# An antibody interface on an archaeal DUF5710 protein

The target is a DUF5710 domain-containing protein from an archaeon, possibly represented here by just one domain. Its site combines a helical face, rich in leucine and valine, with neighbouring loops and the amino terminus. The binder is an antibody Fv, numbered sequentially along each chain. All structures and binding effects described here are inferred by computation, and none is observed experimentally.

Target sequence: MTLNYKKSENIFVLKCSFSEKNQAKDTGFHWNPTKKWWWTKNVESASLFSGYANDATLEYLVEELKKIQKNRGF

Starting Fv: VH: EVQLVESGGGVVQPGRSLRLSCAASEFNIESYDLHWVRQAPGKGLEWVALIHGVLDKQYYADSVKGRFTISRDNSKNTLYLQMNSLRAEDTAVYYCARIRRSPNGDSYNKEVWGQGTTVTVSS VL: EIVMTQSPAFMSATPGDKVNISCKASQDINRHLNWYQQKPGEAAIFIIQEASNLVPGISPRFSGSGYGTDFTLTINNIESEDAAYYFCLQVNNYRFTFGGGTKVEIK

The predicted pose of the binder on its target:
Amino acid sequence: MTLNYKKSENIFVLKCSFSEKNQAKDTGFHWNPTKKWWWTKNVESASLFSGYANDATLEYLVEELKKIQKNRGF
Amino acid sequence: EVQLVESGGGVVQPGRSLRLSCAASEFNIESYDLHWVRQAPGKGLEWVALIHGVLDKQYYADSVKGRFTISRDNSKNTLYLQMNSLRAEDTAVYYCARIRRSPNGDSYNKEVWGQGTTVTVSS
Amino acid sequence: EIVMTQSPAFMSATPGDKVNISCKASQDINRHLNWYQQKPGEAAIFIIQEASNLVPGISPRFSGSGYGTDFTLTINNIESEDAAYYFCLQVNNYRFTFGGGTKVEIK
Repeated sequence: MTLNYKKSENIFVLKCSFSEKNQAKDTGFHWNPTKKWWWTKNVESASLFSGYANDATLEYLVEELKKIQKNRGF
Repeated sequence: EVQLVESGGGVVQPGRSLRLSCAASEFNIESYDLHWVRQAPGKGLEWVALIHGVLDKQYYADSVKGRFTISRDNSKNTLYLQMNSLRAEDTAVYYCARIRRSPNGDSYNKEVWGQGTTVTVSS
Repeated sequence: EIVMTQSPAFMSATPGDKVNISCKASQDINRHLNWYQQKPGEAAIFIIQEASNLVPGISPRFSGSGYGTDFTLTINNIESEDAAYYFCLQVNNYRFTFGGGTKVEIK
């Protein structure tokens, strides 16, 4: 299982085996049948898989979560 | 080099509290999942707790849930384990660790463990 | 809680042997299993990630296999320096569990 941010499409892509599909679906990732990957724009959903992210994706997740927290007033 | 250094271990009586610290160097702890793992004398490894770096969520082993609190201070680059209501079975060497779940890019080889700090709970 | 059962608890080997260590999960964990080596008085060393991926810098004599509930660590052409405890760790969820360990001695 890997999580990568694709800057060109502004999405998080989760690549996993078929047996792992329910983990992706239950967290709100969407299946792209053409590209055959799970994707989301939702930072909080993607952050649940940060243990599978590369360093660039981790950095982006942290930056985006800080913006979300600031907008909530905390 | 990337390092984790534990401190705060000692000898305490049952029912007392102790706070362990884990200082990180050469990386920022903010985005990484960080763990406490313990090993009782002559026993195997036991996972204790995890703080989810990005979401700041905490997870605990059943053996410590309700008594231990994992936390961090990103400004001090330090992980903590607050241990309350200590029991004899909590006697162990406590390690902090940065554990990766997947071989993804350059972060794959960045698993780091500390040298450990010893906690002894005895009357 | 996912229980990890290692076997054997102990084994003795001769240099040059091929050694297999078993780790069994109480439920399906896919391939989300790590292996560690721990020599006496030392911290654990990460050797295999995600059932079969050799950590960079670890001897290619080590290999891992398995999927679902049954996993194996293999040490080919075992050497005296391989005398250690070996532990599996399941990382399938945010509640990690170690196996009980296997002590390997070299004659």

Initially, heavy Val54 and Leu55 lie on the target's helices, heavy CDR-H3 follows the loop around target Tyr52, and the light chain reaches target Ser19 and Glu20. Each step makes substitutions in the parent, the best design so far, and is judged against it.

## The heavy-chain loops

In step 1, swapping in heavy P103S leaves predicted binding much like the parent's. Neither proline nor serine holds a steady contact from this CDR-H3 position. Heavy Asp106 no longer sits near the like-charged target Asp55, but no benefit follows, and the parent stays.

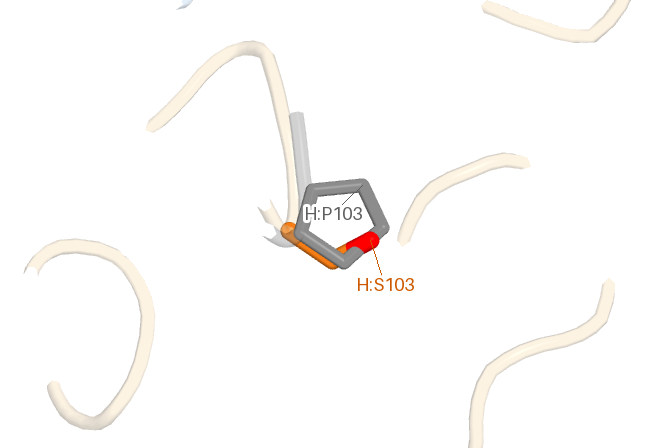
Heavy P103S, with the old side chain gray and the new one orange; target residues, blue in other close-ups, are too distant to be drawn. The close-ups each come from a single predicted structure, whose polar contacts are dashed; the text follows the consensus of the predictions, so the two can differ.

Following heavy V54I/R100I in step 2, the complex shows improved predicted binding, and this variant becomes the parent. In CDR-H2, the larger Ile54 keeps valine's packing on target Ser47, Ser50, Leu61 and Leu65 and also reaches Leu58. Ile100 gives up arginine's hydrogen bond to the target Ala53 backbone, while heavy Glu30 and Tyr32 lose their links to target Lys66 and Asp55. Better hydrophobic burial may outweigh these losses, but neither substitution is tested alone.

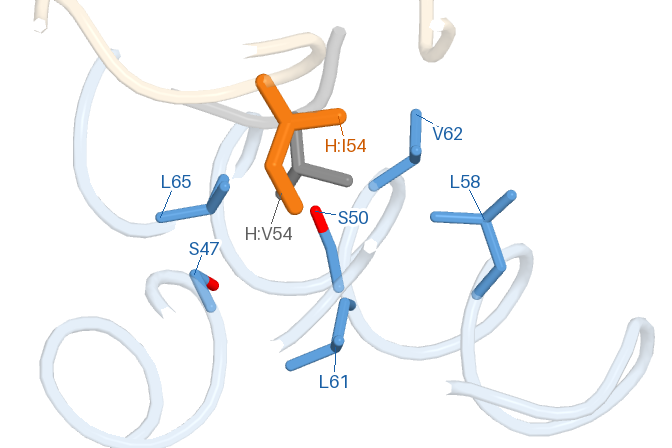
Heavy V54I beside target Ser47, Ser50, Leu58, Leu61 and Leu65.

In step 3, predicted binding by the heavy H52Q/N104F variant trails the parent's by a wide margin. No reliable complex emerges, so only the former contacts can be read. His52 hydrogen-bonds to the backbone of target Ser47 and Leu48, and Asn104 to that of Leu3 and Tyr52. Phenylalanine is bulkier and cannot reproduce asparagine's side-chain bonds, a plausible cause that this pair does not isolate.

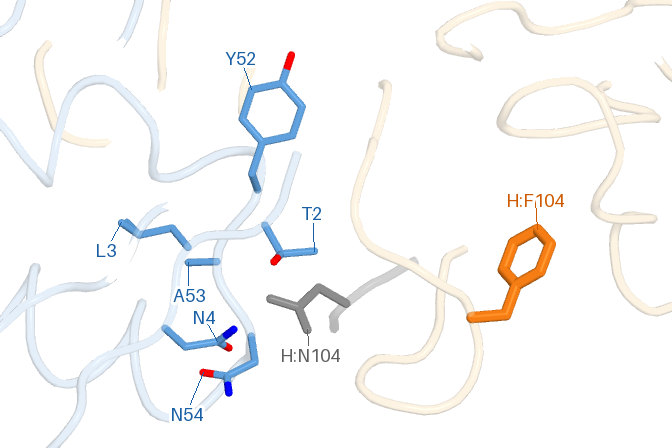
Heavy N104F, laid onto the parent's pose, near target Thr2, Leu3, Tyr52 and Asn54.

Predicted affinity for heavy I54N/L55A/S102K, in step 4, is severely compromised, and the Fv finds no dependable placement. In the parent, Ile54 and Leu55 together cover target Leu48, Leu58, Leu61 and Leu65, while Ser102 rests on Tyr52. A polar asparagine and a short alanine probably cover those leucines poorly, although the long, charged lysine may also interfere.

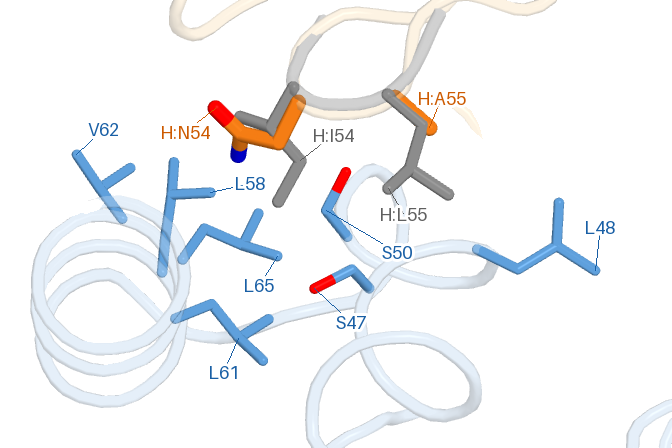
Heavy I54N/L55A, laid onto the parent's pose, facing target Ser47, Leu48, Leu58, Leu61 and Leu65.

Once heavy L55V and light R31E are made in step 5, the binder is expected to grip about as tightly as the parent, which is retained. Val55 still touches target Ser47 but loses Leu48 and Leu65. Light Glu31 grazes target Met1, where arginine had no steady partner. Some shortening at heavy position 55 therefore seems tolerable, at least in this pairing.

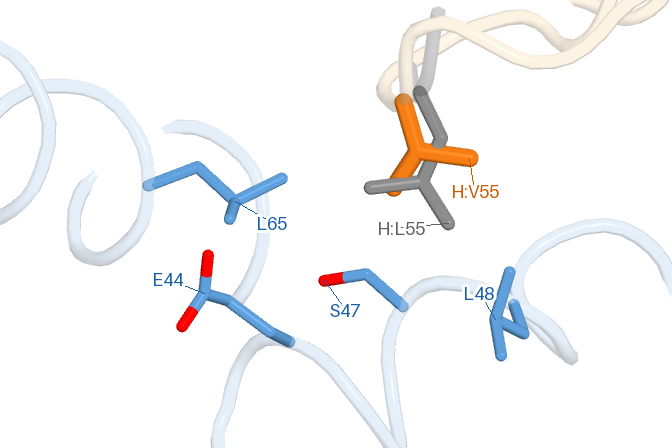
Heavy L55V beside target Ser47, Leu48 and Leu65.

## CDR-H1 and the light-chain rim

Step 6, heavy D33I with light D28S/N30K, is a large predicted loss, leaving no trustworthy model of the complex. In the parent, heavy Asp33 and light Asp28 only brush target Gly51 and Ser19, respectively, while light Asn30 hydrogen-bonds to Ser17. Lysine may be too long for that bond, and removing the aspartates may disturb the loops, but the causes cannot be separated.

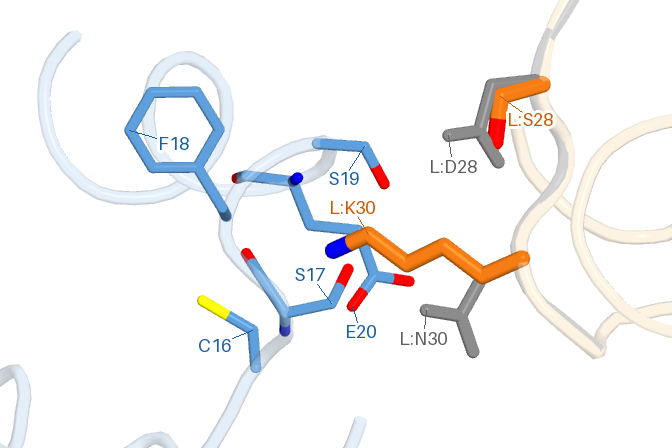
Light D28S/N30K, laid onto the parent's pose, near target Ser17, Ser19 and Glu20.

Swapping in heavy Y32K/I54V/P103S in step 7 yields a stronger predicted binder and a new parent. Lys32 packs on target Leu58, whereas Tyr32 had lost steady contact. The restored Val54 sits on target Ser50, Leu61 and Val62, and Ser103 grazes Thr2. Heavy Glu30 regains its salt bridge to target Lys66, and heavy His52 shifts its hydrogen bond to Ser50. Lysine's aliphatic stem suits a leucine surface and its charge suits nearby Asp55, though the gain belongs to the set.

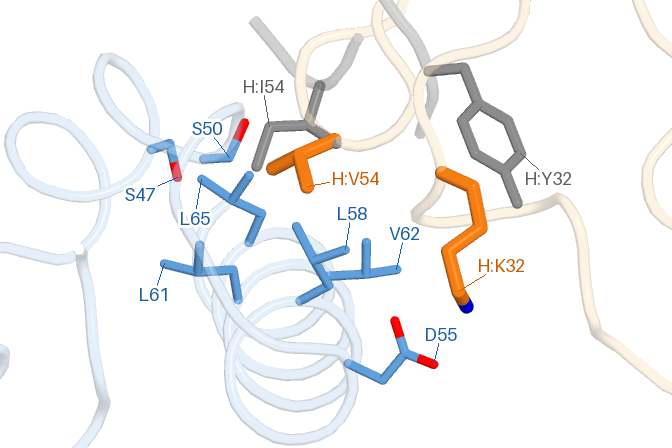
Heavy Y32K/I54V with target Ser50, Asp55, Leu58, Leu61 and Val62.

Following light N53T in step 8, the complex shows impaired predicted binding, so asparagine stays. Neither residue steadily touches the target from this CDR-L2 position. Heavy Ser31 loses target Leu58, and heavy Val54 loses Leu61 and Val62, but the contacts do not reveal how the effect travels.

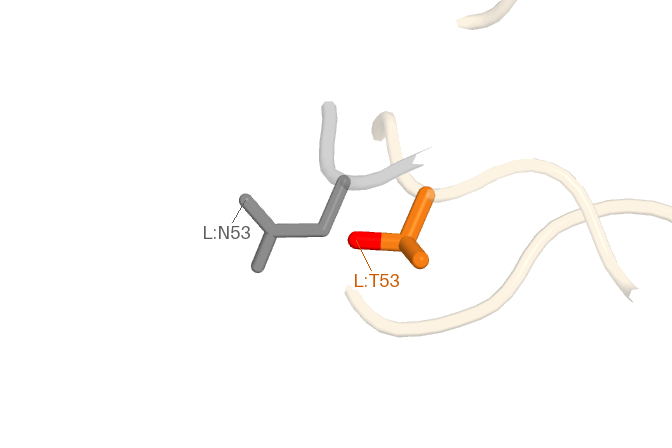
Light N53T, with no target residue close enough to be drawn.

## CDR-H3 and the helical face

In step 9, modelled binding by the heavy R101F variant falls short of the parent's. Phenylalanine preserves arginine's packing on target Gly51 and Tyr52 but cannot hydrogen-bond to Tyr52. Packing alone appears insufficient here, although contacts on the helices also rearrange.

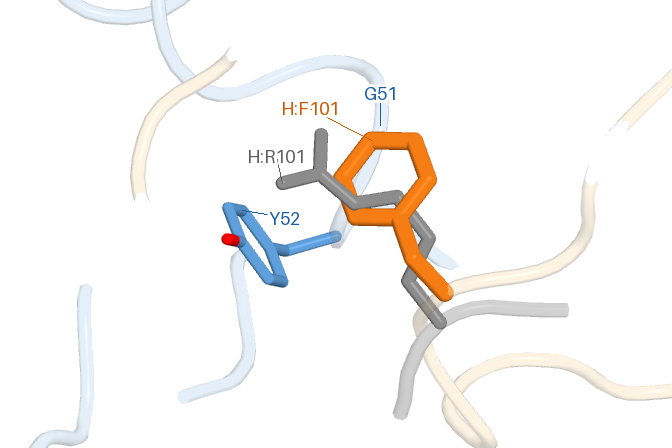
Heavy R101F against target Gly51 and Tyr52.

Predicted affinity for heavy D106E with light R95L, in step 10, is sharply reduced. Neither CDR3 position contacts the target steadily, before or after. Heavy Arg101 loses target Gly51, and heavy Ser102 loses its bond to the Met1 backbone. An altered loop shape is possible, but these modest changes hardly explain so large a decline.

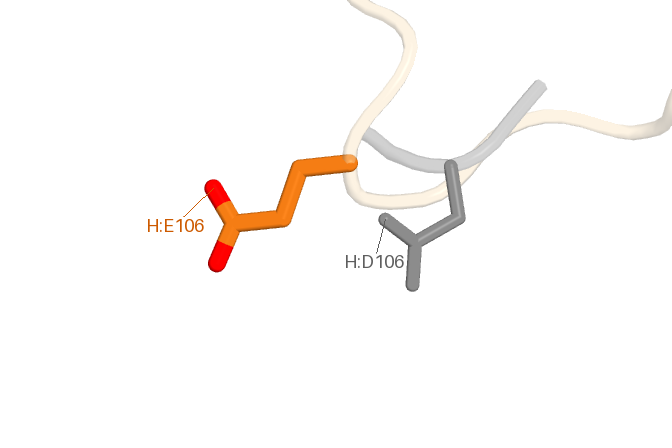
Heavy D106E, with no target residue within drawing range.

Once heavy E30A/L55I is made in step 11, the binder is expected to hold more loosely than the parent. Ile55 packs on target Ser47 and Leu48 as leucine does. Ala30, however, forfeits both glutamate's packing on target Val62 and its salt bridge to Lys66, and heavy Val54 slips off Leu61 and Val62. Losing the glutamate is the likelier cause, though it is not isolated.

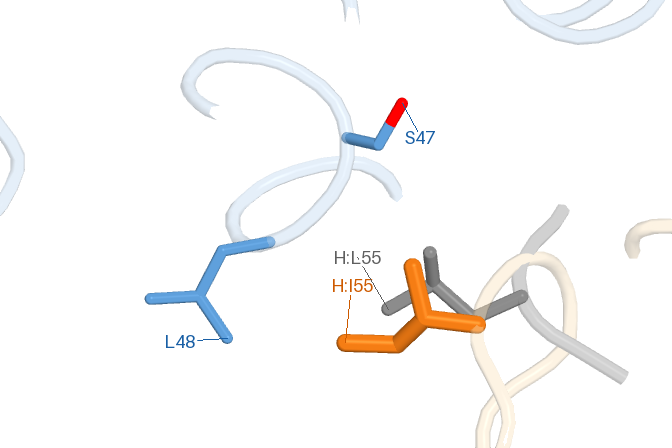
Heavy L55I against target Ser47 and Leu48.

Step 12, heavy S107D with light R95L, is predicted to be binding-neutral and is not kept. Asp107 packs on target Asn54, where serine had no steady contact, and light Leu95 again has no partner. Heavy Arg101 and Ser102 lose the same contacts as in step 10 without that penalty. This points toward D106E as the earlier problem, unless Asp107 is compensating here.

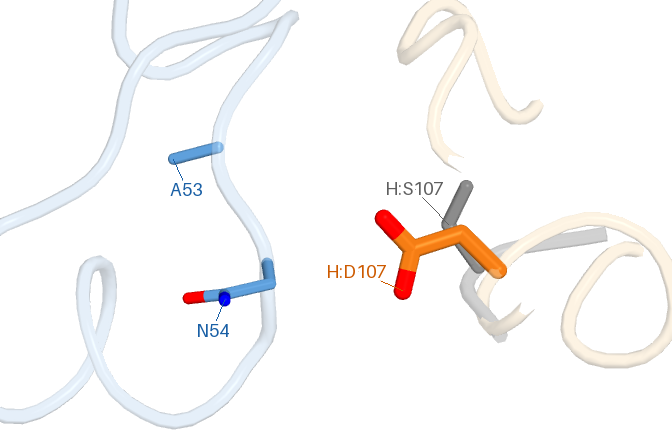
Heavy S107D beside target Ala53 and Asn54.

With heavy G105P/S107D swapped in at step 13, the Fv ends up a stronger predicted binder and becomes the parent. Asp107 again meets target Asn54, while Pro105, like glycine, makes no steady contact. Heavy Ser103 takes over from Ser102 in bonding to the target Met1 backbone, heavy Lys32 reaches Asp55, and heavy Asn104 releases Thr2 and Leu3. Proline may stiffen the loop in a useful shape, but it is never tested without Asp107.

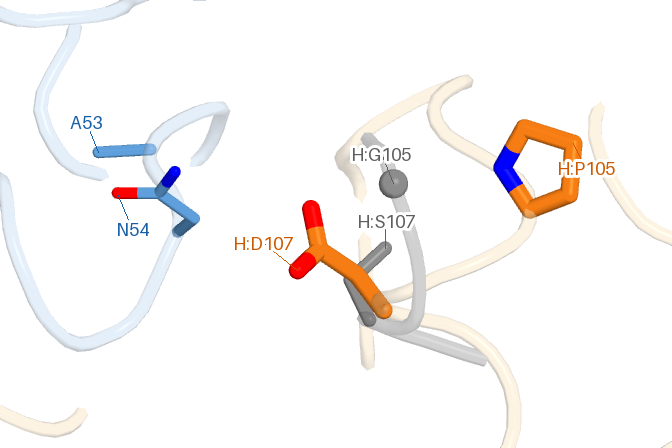
Heavy G105P/S107D near target Ala53 and Asn54.

## CDR-H2 and the surrounding contacts

Following heavy H52Q in step 14, the complex shows improved predicted binding, and the substitution is carried forward. Histidine's hydrogen bond to target Ser50 disappears and glutamine forms no steady replacement, so the contacts leave the gain unexplained. The result casts suspicion on N104F in step 3, although the parents differ.

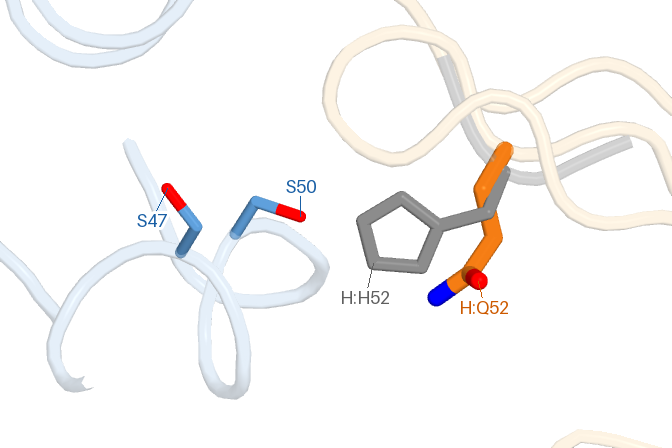
Heavy H52Q near target Ser47 and Ser50.

In step 15, predicted binding by the heavy V54T variant trails the parent's. Threonine keeps valine's packing on target Ser50 and Leu61 and adds a hydrogen bond to Ser50, but loses Val62. Because the two side chains are similar in shape, the result suggests that this patch prefers a methyl to a hydroxyl, consistent with asparagine's showing in step 4.

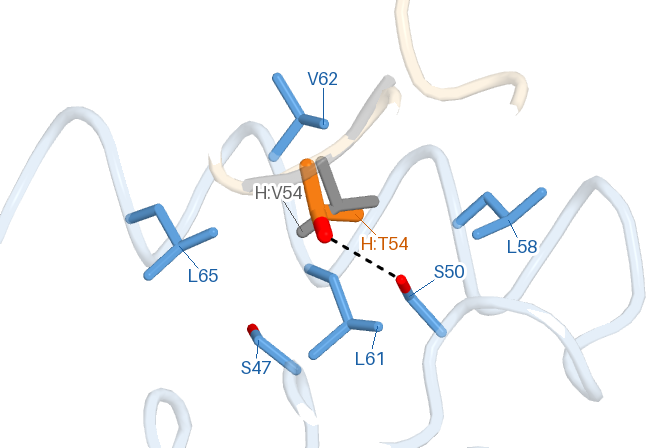
Heavy V54T among target Ser50, Leu61 and Val62.

Predicted affinity for heavy K32G with light Y94I, in step 16, is heavily compromised. Glycine removes lysine's packing on target Asp55 and Leu58. In CDR-L3, isoleucine loses tyrosine's hydrogen bond to the target Leu48 backbone. Each chain thus gives up a foothold, and either loss could dominate.

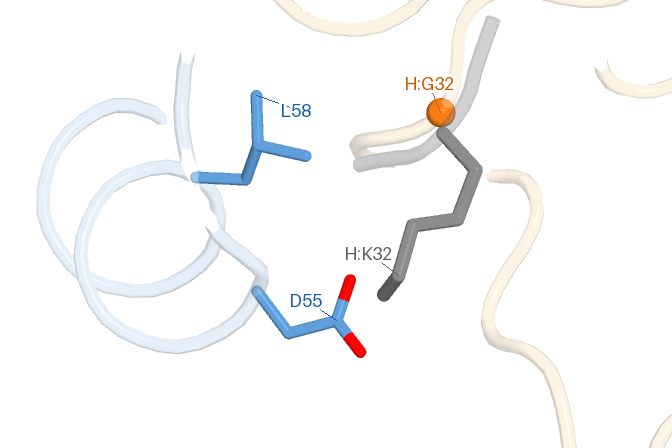
Heavy K32G beside target Asp55 and Leu58.

Once light H32R is made in step 17, the binder is expected to grip about as tightly as the parent, so histidine remains. Arginine replaces the hydrogen bond to target Glu20 with a salt bridge and also bonds to Tyr52. The cost of desolvating and ordering a long, charged side chain may cancel these gains.

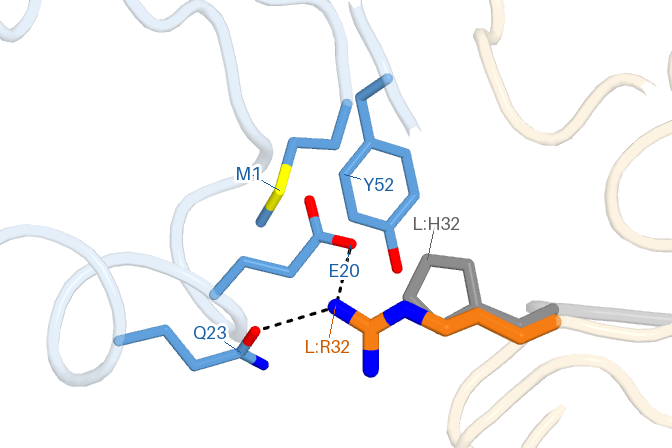
Light H32R with target Glu20 and Tyr52.

## The interface as a whole

The best design comes from step 14 and is predicted, with a confidently modelled interface, to bind far better than the start. It carries heavy Y32K/H52Q/R100I/P103S/G105P/S107D and an unchanged light chain.

Final Fv: VH: EVQLVESGGGVVQPGRSLRLSCAASEFNIESKDLHWVRQAPGKGLEWVALIQGVLDKQYYADSVKGRFTISRDNSKNTLYLQMNSLRAEDTAVYYCARIIRSSNPDDYNKEVWGQGTTVTVSS VL: EIVMTQSPAFMSATPGDKVNISCKASQDINRHLNWYQQKPGEAAIFIIQEASNLVPGISPRFSGSGYGTDFTLTINNIESEDAAYYFCLQVNNYRFTFGGGTKVEIK

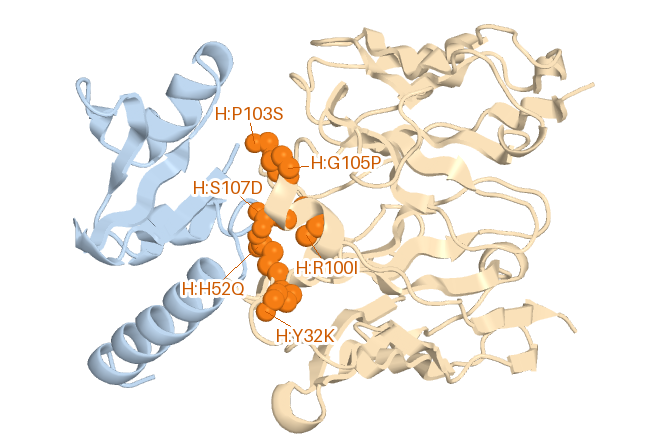
The final complex, with the target pale blue, the binder pale orange and side chains that differ from the start as orange spheres.

On the target's helices, the predictions favor valine or isoleucine at heavy position 54, facing Leu61, and an aliphatic residue at heavy 55 beside Ser47 and Leu48. Complementary charges border this patch: heavy Glu30 pairs with target Lys66, heavy Lys32 lies over Leu58 and Asp55, and heavy Arg98 and Lys110 form salt bridges to Asp55. Glutamine is preferred to histidine at heavy 52 in the final setting.

Along the target's loops, the favored arrangement has heavy Arg101 both packing on and hydrogen-bonding to Tyr52, heavy Ser103 at the Met1 backbone, and heavy Asp107, accompanied by Pro105, against Asn54. The light chain supplies hydrogen bonds from Asn30 and Tyr67 to target Ser19, from His32 to Glu20, and from Tyr94 to the Leu48 backbone.

The predictions disfavor polar residues at heavy 54, phenylalanine at heavy 101 and probably 104, and combinations that strip heavy Glu30, or heavy Lys32 with light Tyr94. They also advise caution at light 53 and heavy 106, where variants fare worse even though the substituted residues make no steady contact with the target.